A minibinder against a Micrococcaceae cupin domain

The surface covered by the binder is a stretch of strands and loops on the (S)-ureidoglycine aminohydrolase cupin domain-containing protein of Micrococcaceae. Acidic side chains lie among aromatic and small hydrophobic ones, with a proline-rich loop alongside.

Target sequence: MNTSTAPDPAPVRHRQRRTINTARIVLEHDPVPPGHVPGEPSSAAKRLGEIFGVEIGLWEMSQGAMSDVEAEELFVVLSGSATVQVHATNGFEAAELRLMPGTVCHLSEGMHTTWTLHEPLRKMYLVSAD

Starting binder, 78 residues: DKELDQIAINIDIAVARLEQLLEQGKVPEYPAKKLLRQFRYLKRKIEAKAPPSQREERLGEGEEMFSAYKEMLERYGN

Structure prediction before any mutation:
């Protein structure tokens, strides 16, 4: 029982937690750019914290497809499945990446990708905190 | 190349606006920060004067990034 159902309504100095159960986090989605076409996938993100100059957070997307120019990122898939096509452009070799729970993946800045989510997918991302 | 030079100028404008919106808490952090990294990447590629064979790729990247930027402004830029 790491969640309390009877918190004191008075302010608590620094509501800092040592643990976060990501499986219990519900995220509110927005449409995936570029646009509001009915039936297009949606996504959400939530920052969880930062250590060693690395930001850690959650990203989630509904079933669907999207293309992107990637920024530098590591992630681990927490749930869901997808296929990521890395396109042979911008100095990168074509590759097909199969994502499933437990997959750790490194996306390099400048990769052109197409994601096909076979079911809703959630990942924990690690990116430069700047 | 006038078109690429104009894209670099437009990137500077977009970066400044996104940084302002991030500071104000008006845009979702993860997608806005990712878009900033993408714009900075594209500007570096333009400034490096990539070979002419890469020109169309740079233009396509710009179209996608500015489309995402305009949508973010429409949704959150009030």

The binder engages through its second and third helices. From the second, Y30 rests against target A45, W59 and Y125, while K33, K34 and R44 pair with target carboxylates. From the third, E61 and M65 lie against target V69.

Each round ranks a variant against the reference, the best design so far. All structures and outcomes reflect a computational view of the interface, not laboratory measurement.

With E57N+E64K installed in the starting design, the predicted result is a superior binder. Both sites are in the third helix. N57 keeps the hydrogen bond to target T89 but gives up contact with N90. Where E64 only grazed target V69, K64 lies against target D68. Removing negative charge near an acidic surface plausibly helps, although neither mutation is tested alone. This variant becomes the reference.

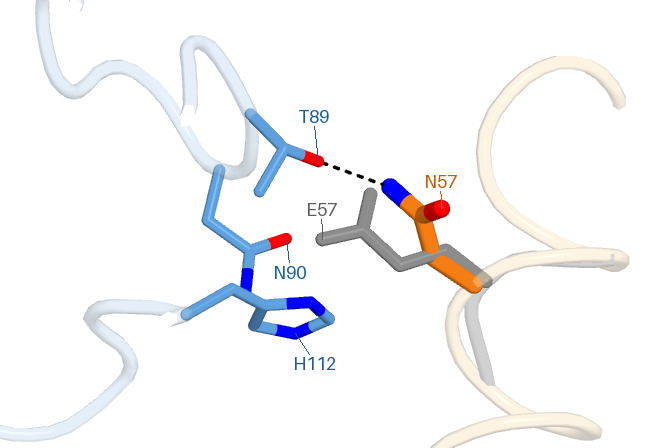
E57N beside target T89, N90 and H112, with the old side chain gray, the new one orange and target residues blue. These views use one predicted model apiece and draw its polar contacts as dashes; the discussion ignores those that don't recur across predictions.

If E61H is introduced, the computed verdict for binding is severe impairment. The glutamate sits against target V69 and H112 and hydrogen bonds to N90 and H112; histidine retains only the V69 contact. Binder N57, R58 and K64 lose contacts too, suggesting that E61 helps seat this part of the third helix. The reference stands.

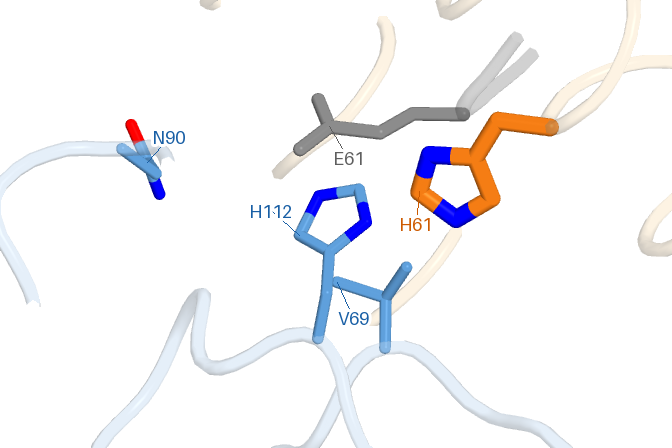
E61H with target V69, N90 and H112.

With Q38R+N57T introduced, predicted affinity holds about steady. In the second helix, R38 turns a hydrogen bond with target D68 into a salt bridge and preserves the bond to the V69 backbone. T57 loses the hydrogen bond to target T89 and only brushes the surface. The effects may cancel, or both may be small. Neither mutation is kept.

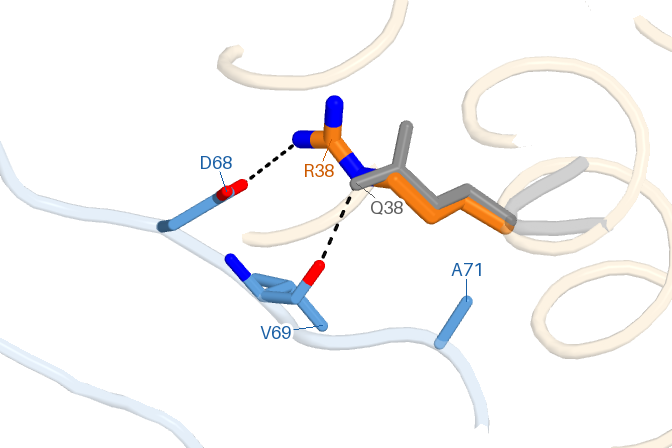
Q38R near target D68, V69 and A71.

Y30I+K33Y is expected to render the binder far less potent at binding the target. In the reference, Y30 nestles against target A45, W59 and Y125 and hydrogen bonds to E73, while K33 pairs with target E55. Isoleucine lacks the ring and hydroxyl, and tyrosine lacks the charge. The variant cannot be placed reliably on the target, so its contacts are unknown and the loss cannot be divided between the mutations. It is set aside.

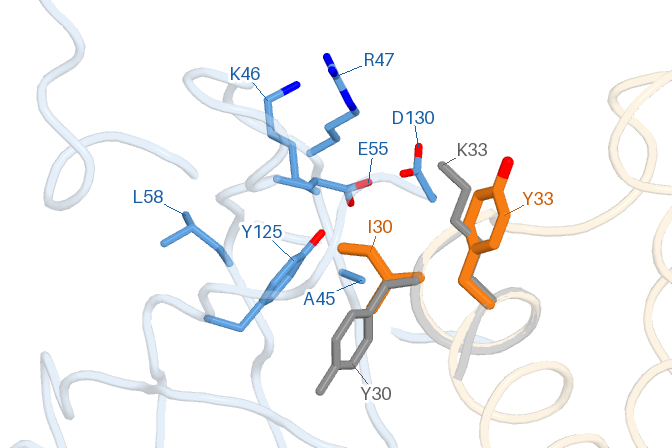
Y30I+K33Y laid onto the earlier design's pose, with target residues including A45, R47, E55 and Y125.

In silico, P28K+R44K should lower affinity. Binder P28, in a loop, scarcely reaches target D30, whereas K28 forms a salt bridge with it. K44 preserves the bridge to target E109. Elsewhere, binder E71 gains contact with target P34, but Y76 loses its hydrogen bond to target D30, and Y30 and K64 lose some packing. K28 may compete with Y76, or the loop may need proline's rigidity, though a cost from R44K remains possible. The reference is unchanged.

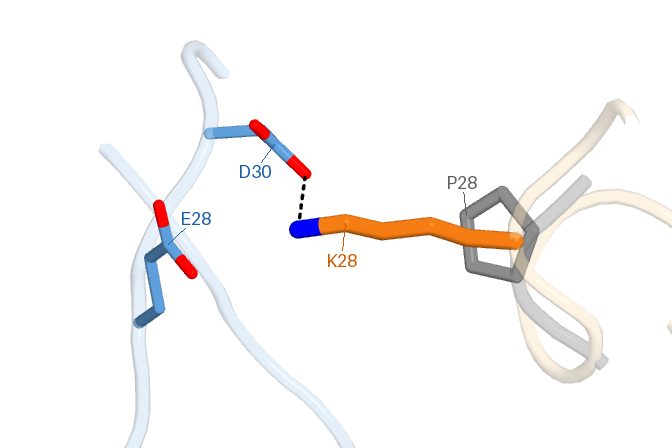
P28K beside target E28 and D30.

As modelled, E71F is a gain for binding. The glutamate, late in the third helix, touches only target P33; phenylalanine extends along P31, V32, P33 and P34. Proline and valine offer nonpolar surfaces that suit an aromatic ring, which probably outweighs the lost contact between binder R75 and target P33. E71F joins the reference.

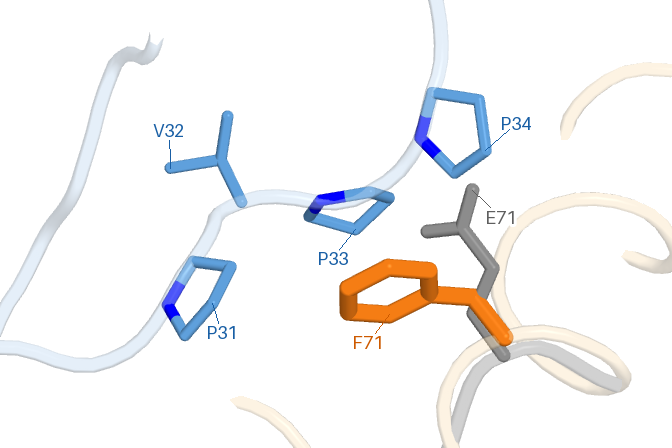
E71F against target P31, V32, P33 and P34.

With R40K+R75K installed, the design is predicted to be an equivalent binder. Position 40, in the second helix, has no lasting contact with either side chain. At 75, in the third, lysine gives up packing against target P31 but maintains the salt bridge to D30, so either positive residue appears adequate. The reference keeps its arginines.

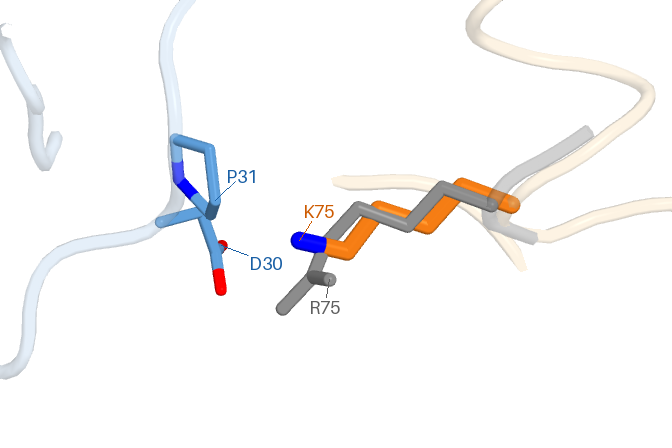
R75K near target D30 and P31.

If N57I+M65F is introduced, the computed verdict is improvement. I57 exchanges hydrogen bonds to target T89 and N90 for packing against N90, and F65 lies on target V69 as methionine did. Binder E61 also loses its bond to target N90. Better nonpolar fit may more than repay these exposed polar contacts, but the share of each mutation is unresolved. Both are carried forward.

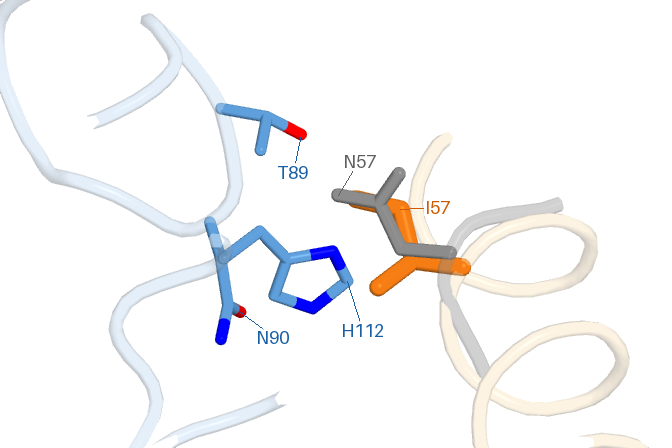
N57I with target T89, N90 and H112.

With E61W introduced, predicted affinity falls. Tryptophan reproduces glutamate's packing against target V69 and H112 and its hydrogen bond to H112, so the local contacts do not explain the decline. Nearby, binder I57 and R58 release target N90, binder K45 takes it up, and K64 trades target V69 for S67. The bulky ring may displace its neighbours. E61 stays.

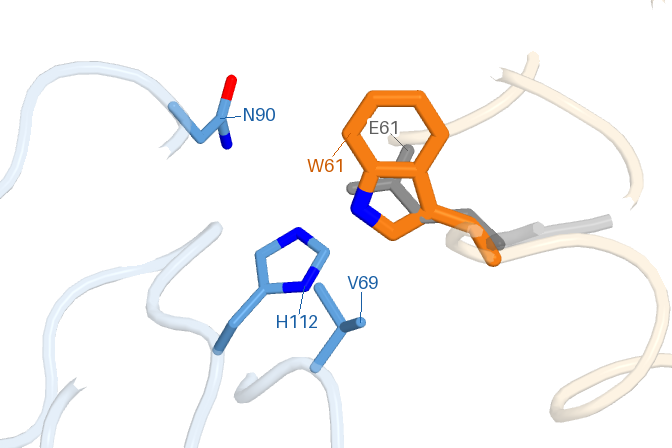
E61W beside target V69, N90 and H112.

Q38L is expected to leave the binder about equally potent at binding. Glutamine hydrogen bonds to target D68 and the V69 backbone; leucine instead leans on V69 and A71, while binder K64 loses contact with target D68. This site seems to accept nonpolar packing in exchange for hydrogen bonds. The mutation is not adopted.

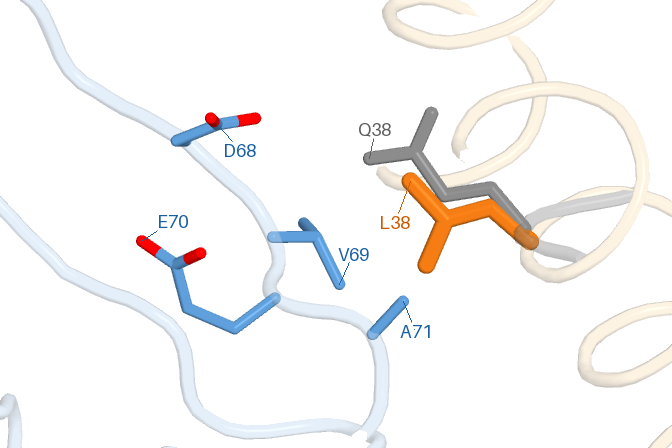
Q38L near target D68, V69, E70 and A71.

In silico, E74K should not appreciably alter affinity. Neither side chain at this third-helix position holds a contact with the target. Added positive charge seems to achieve little without a partner, even against an acidic surface. The reference stands.

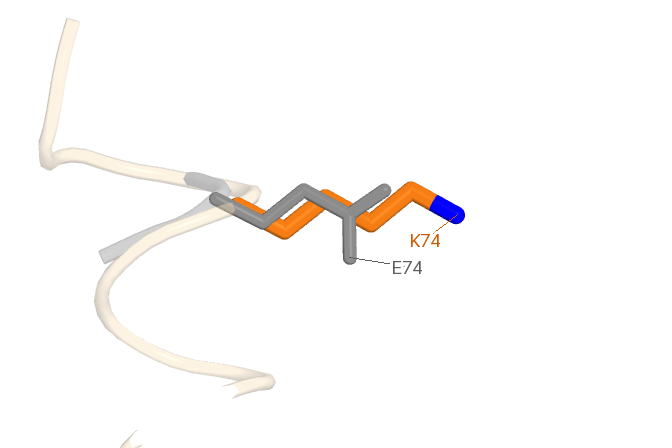
E74K, with no target residue close enough to be drawn.

As modelled, Y41N+E61R is a heavy loss for binding. Y41, in the second helix, hydrogen bonds to target N90 and covers E109 and G110; the shorter asparagine reaches only E109. R61 still bonds to target H112 but leaves V69, and binder I57, R58 and K64 lose contacts. The disturbance resembles that of other mutations at 61, although Y41N may contribute. Both are discarded.

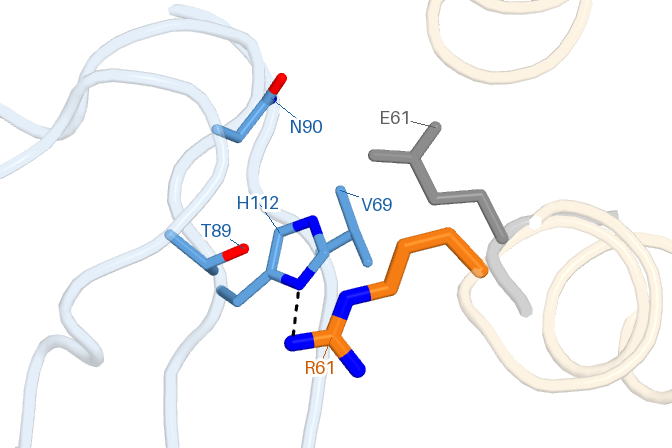
E61R with target V69, T89, N90 and H112.

With R37K+R58Y installed, the prediction is an equivalent binder. In the second helix, R37 lies against target A71 and V127; lysine keeps A71 and hydrogen bonds to the S128 backbone. Y58 forfeits arginine's bond to target N90, but binder E61 gains one there, perhaps in compensation. The reference is retained.

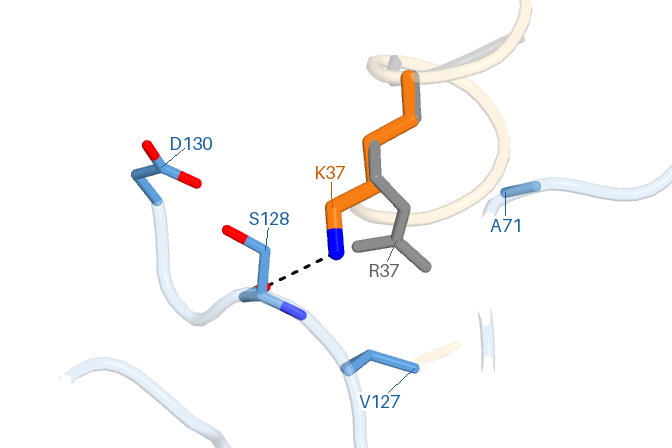
R37K near target A71, V127, S128 and D130.

If K33G is introduced, the computed verdict is essentially no change. Glycine abolishes the salt bridge to target E55, and binder R37 loses its packing against target A71. The bridge apparently contributes little, as is common for ion pairs that compete with water. K33 remains in the reference.

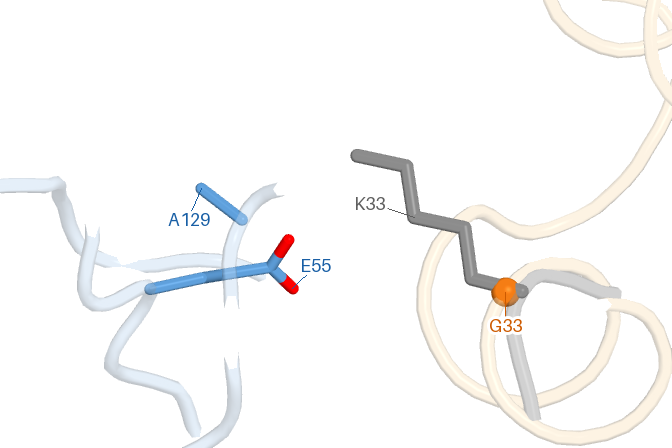
K33G beside target E55 and A129.

With Y41N+K64S introduced, predicted affinity falls. N41 hydrogen bonds to target E109 but lacks tyrosine's reach to N90 and G110. S64 loses lysine's contacts with target D68 and V69. Although binder E61 gains a bond to target N90, the shortened side chains cover less surface, and either could account for the decline. Neither is kept.

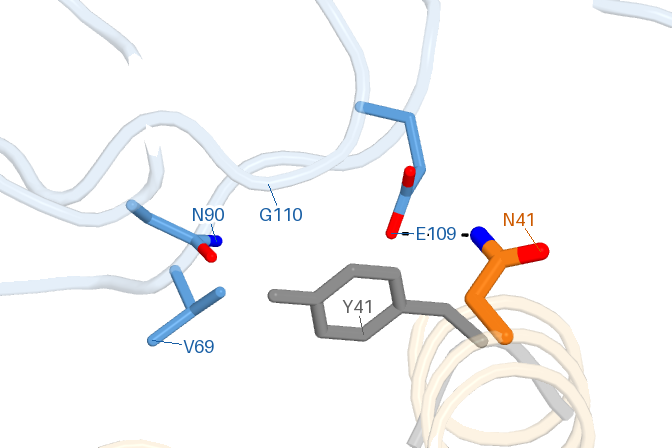
Y41N with target V69, N90, E109 and G110.

R58K+F71W is expected to render the binder less potent at binding. K58 drops arginine's hydrogen bond to target N90, while W71 covers the same target loop residues as phenylalanine. Binder K45 gains a bond to target N90, but I57 loses its packing there and Y76 its bond to target D30. Since loss of the R58 bond was tolerated in an earlier round, the larger ring may be at fault, though it is not tested alone. The reference stands.

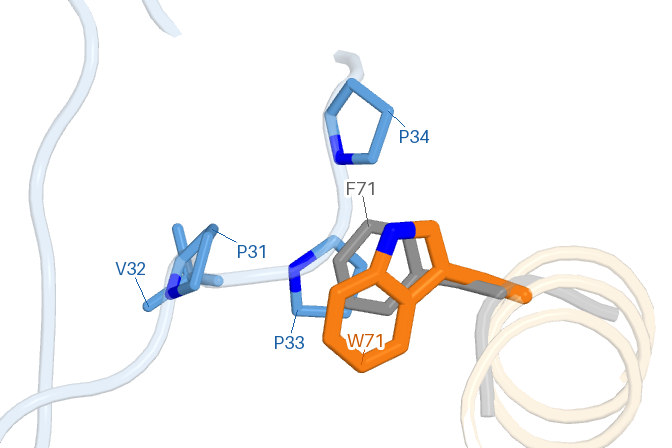
F71W against target P31, V32, P33 and P34.

In silico, K33H+Q38Y should lower affinity sharply. H33 loses the salt bridge to target E55, and Y38 replaces glutamine's hydrogen bonds with packing against target V69. Binder K45 bonds to target N90, but I57 and R58 leave it, and E61 loses its bond to target H112. K33G and Q38L gave up the same polar contacts at 33 and 38 with little effect, so the rings, perhaps chiefly tyrosine, may be shifting the helices. The variant is set aside.

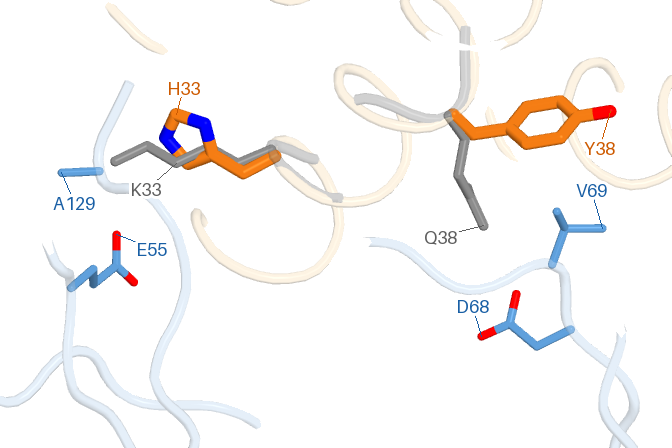
K33H+Q38Y with target E55, D68, V69 and A129.

The best design of the series carries E57I+E64K+M65F+E71F relative to the start, all in the third helix. It ranks far above the starting design in predicted binding, and its interface is modelled with confidence.

Final sequence: DKELDQIAINIDIAVARLEQLLEQGKVPEYPAKKLLRQFRYLKRKIEAKAPPSQREIRLGEGEKFFSAYKFMLERYGN

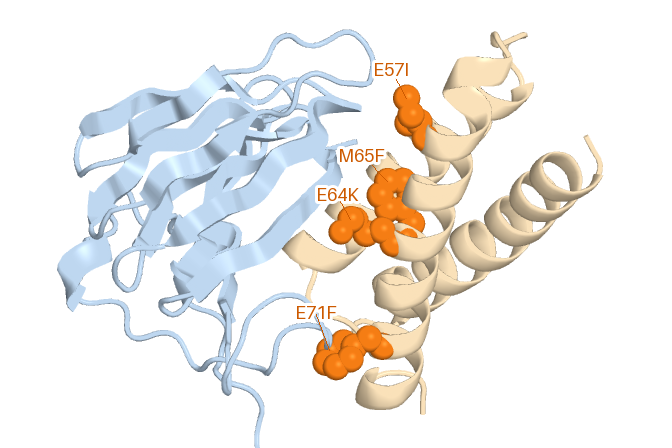
The whole final complex, with the target pale blue, the binder pale orange and side chains that differ from the start as orange spheres.

Against this target, the predictions most clearly favor glutamate at binder position 61, beside target V69 and H112, and phenylalanine at 71, along the target's proline-rich loop. Both preferences rest on single mutations. Paired mutations support I57 with F65, packed against target N90 and V69 respectively, and lysine at 64 beside target D68. They also argue for keeping the binder's tyrosines at 30 and 41, each of which combines ring packing with hydrogen bonding. Binder K34 and R44 meet target carboxylates, but their individual worth is untested.

There is latitude elsewhere on the binder: 33 tolerates glycine, 38 accepts leucine, 74 takes either charge, and paired mutations suggest that lysine can replace arginine at 37, 40 and 75. The predictions favor avoiding histidine or tryptophan at 61 and, less certainly, arginine there, tyrosine at 38, rings at 33, tryptophan at 71 and lysine in place of P28. Overall, they favor nonpolar side chains that fit the surface without unseating their neighbours, built around Y30, Y41 and E61.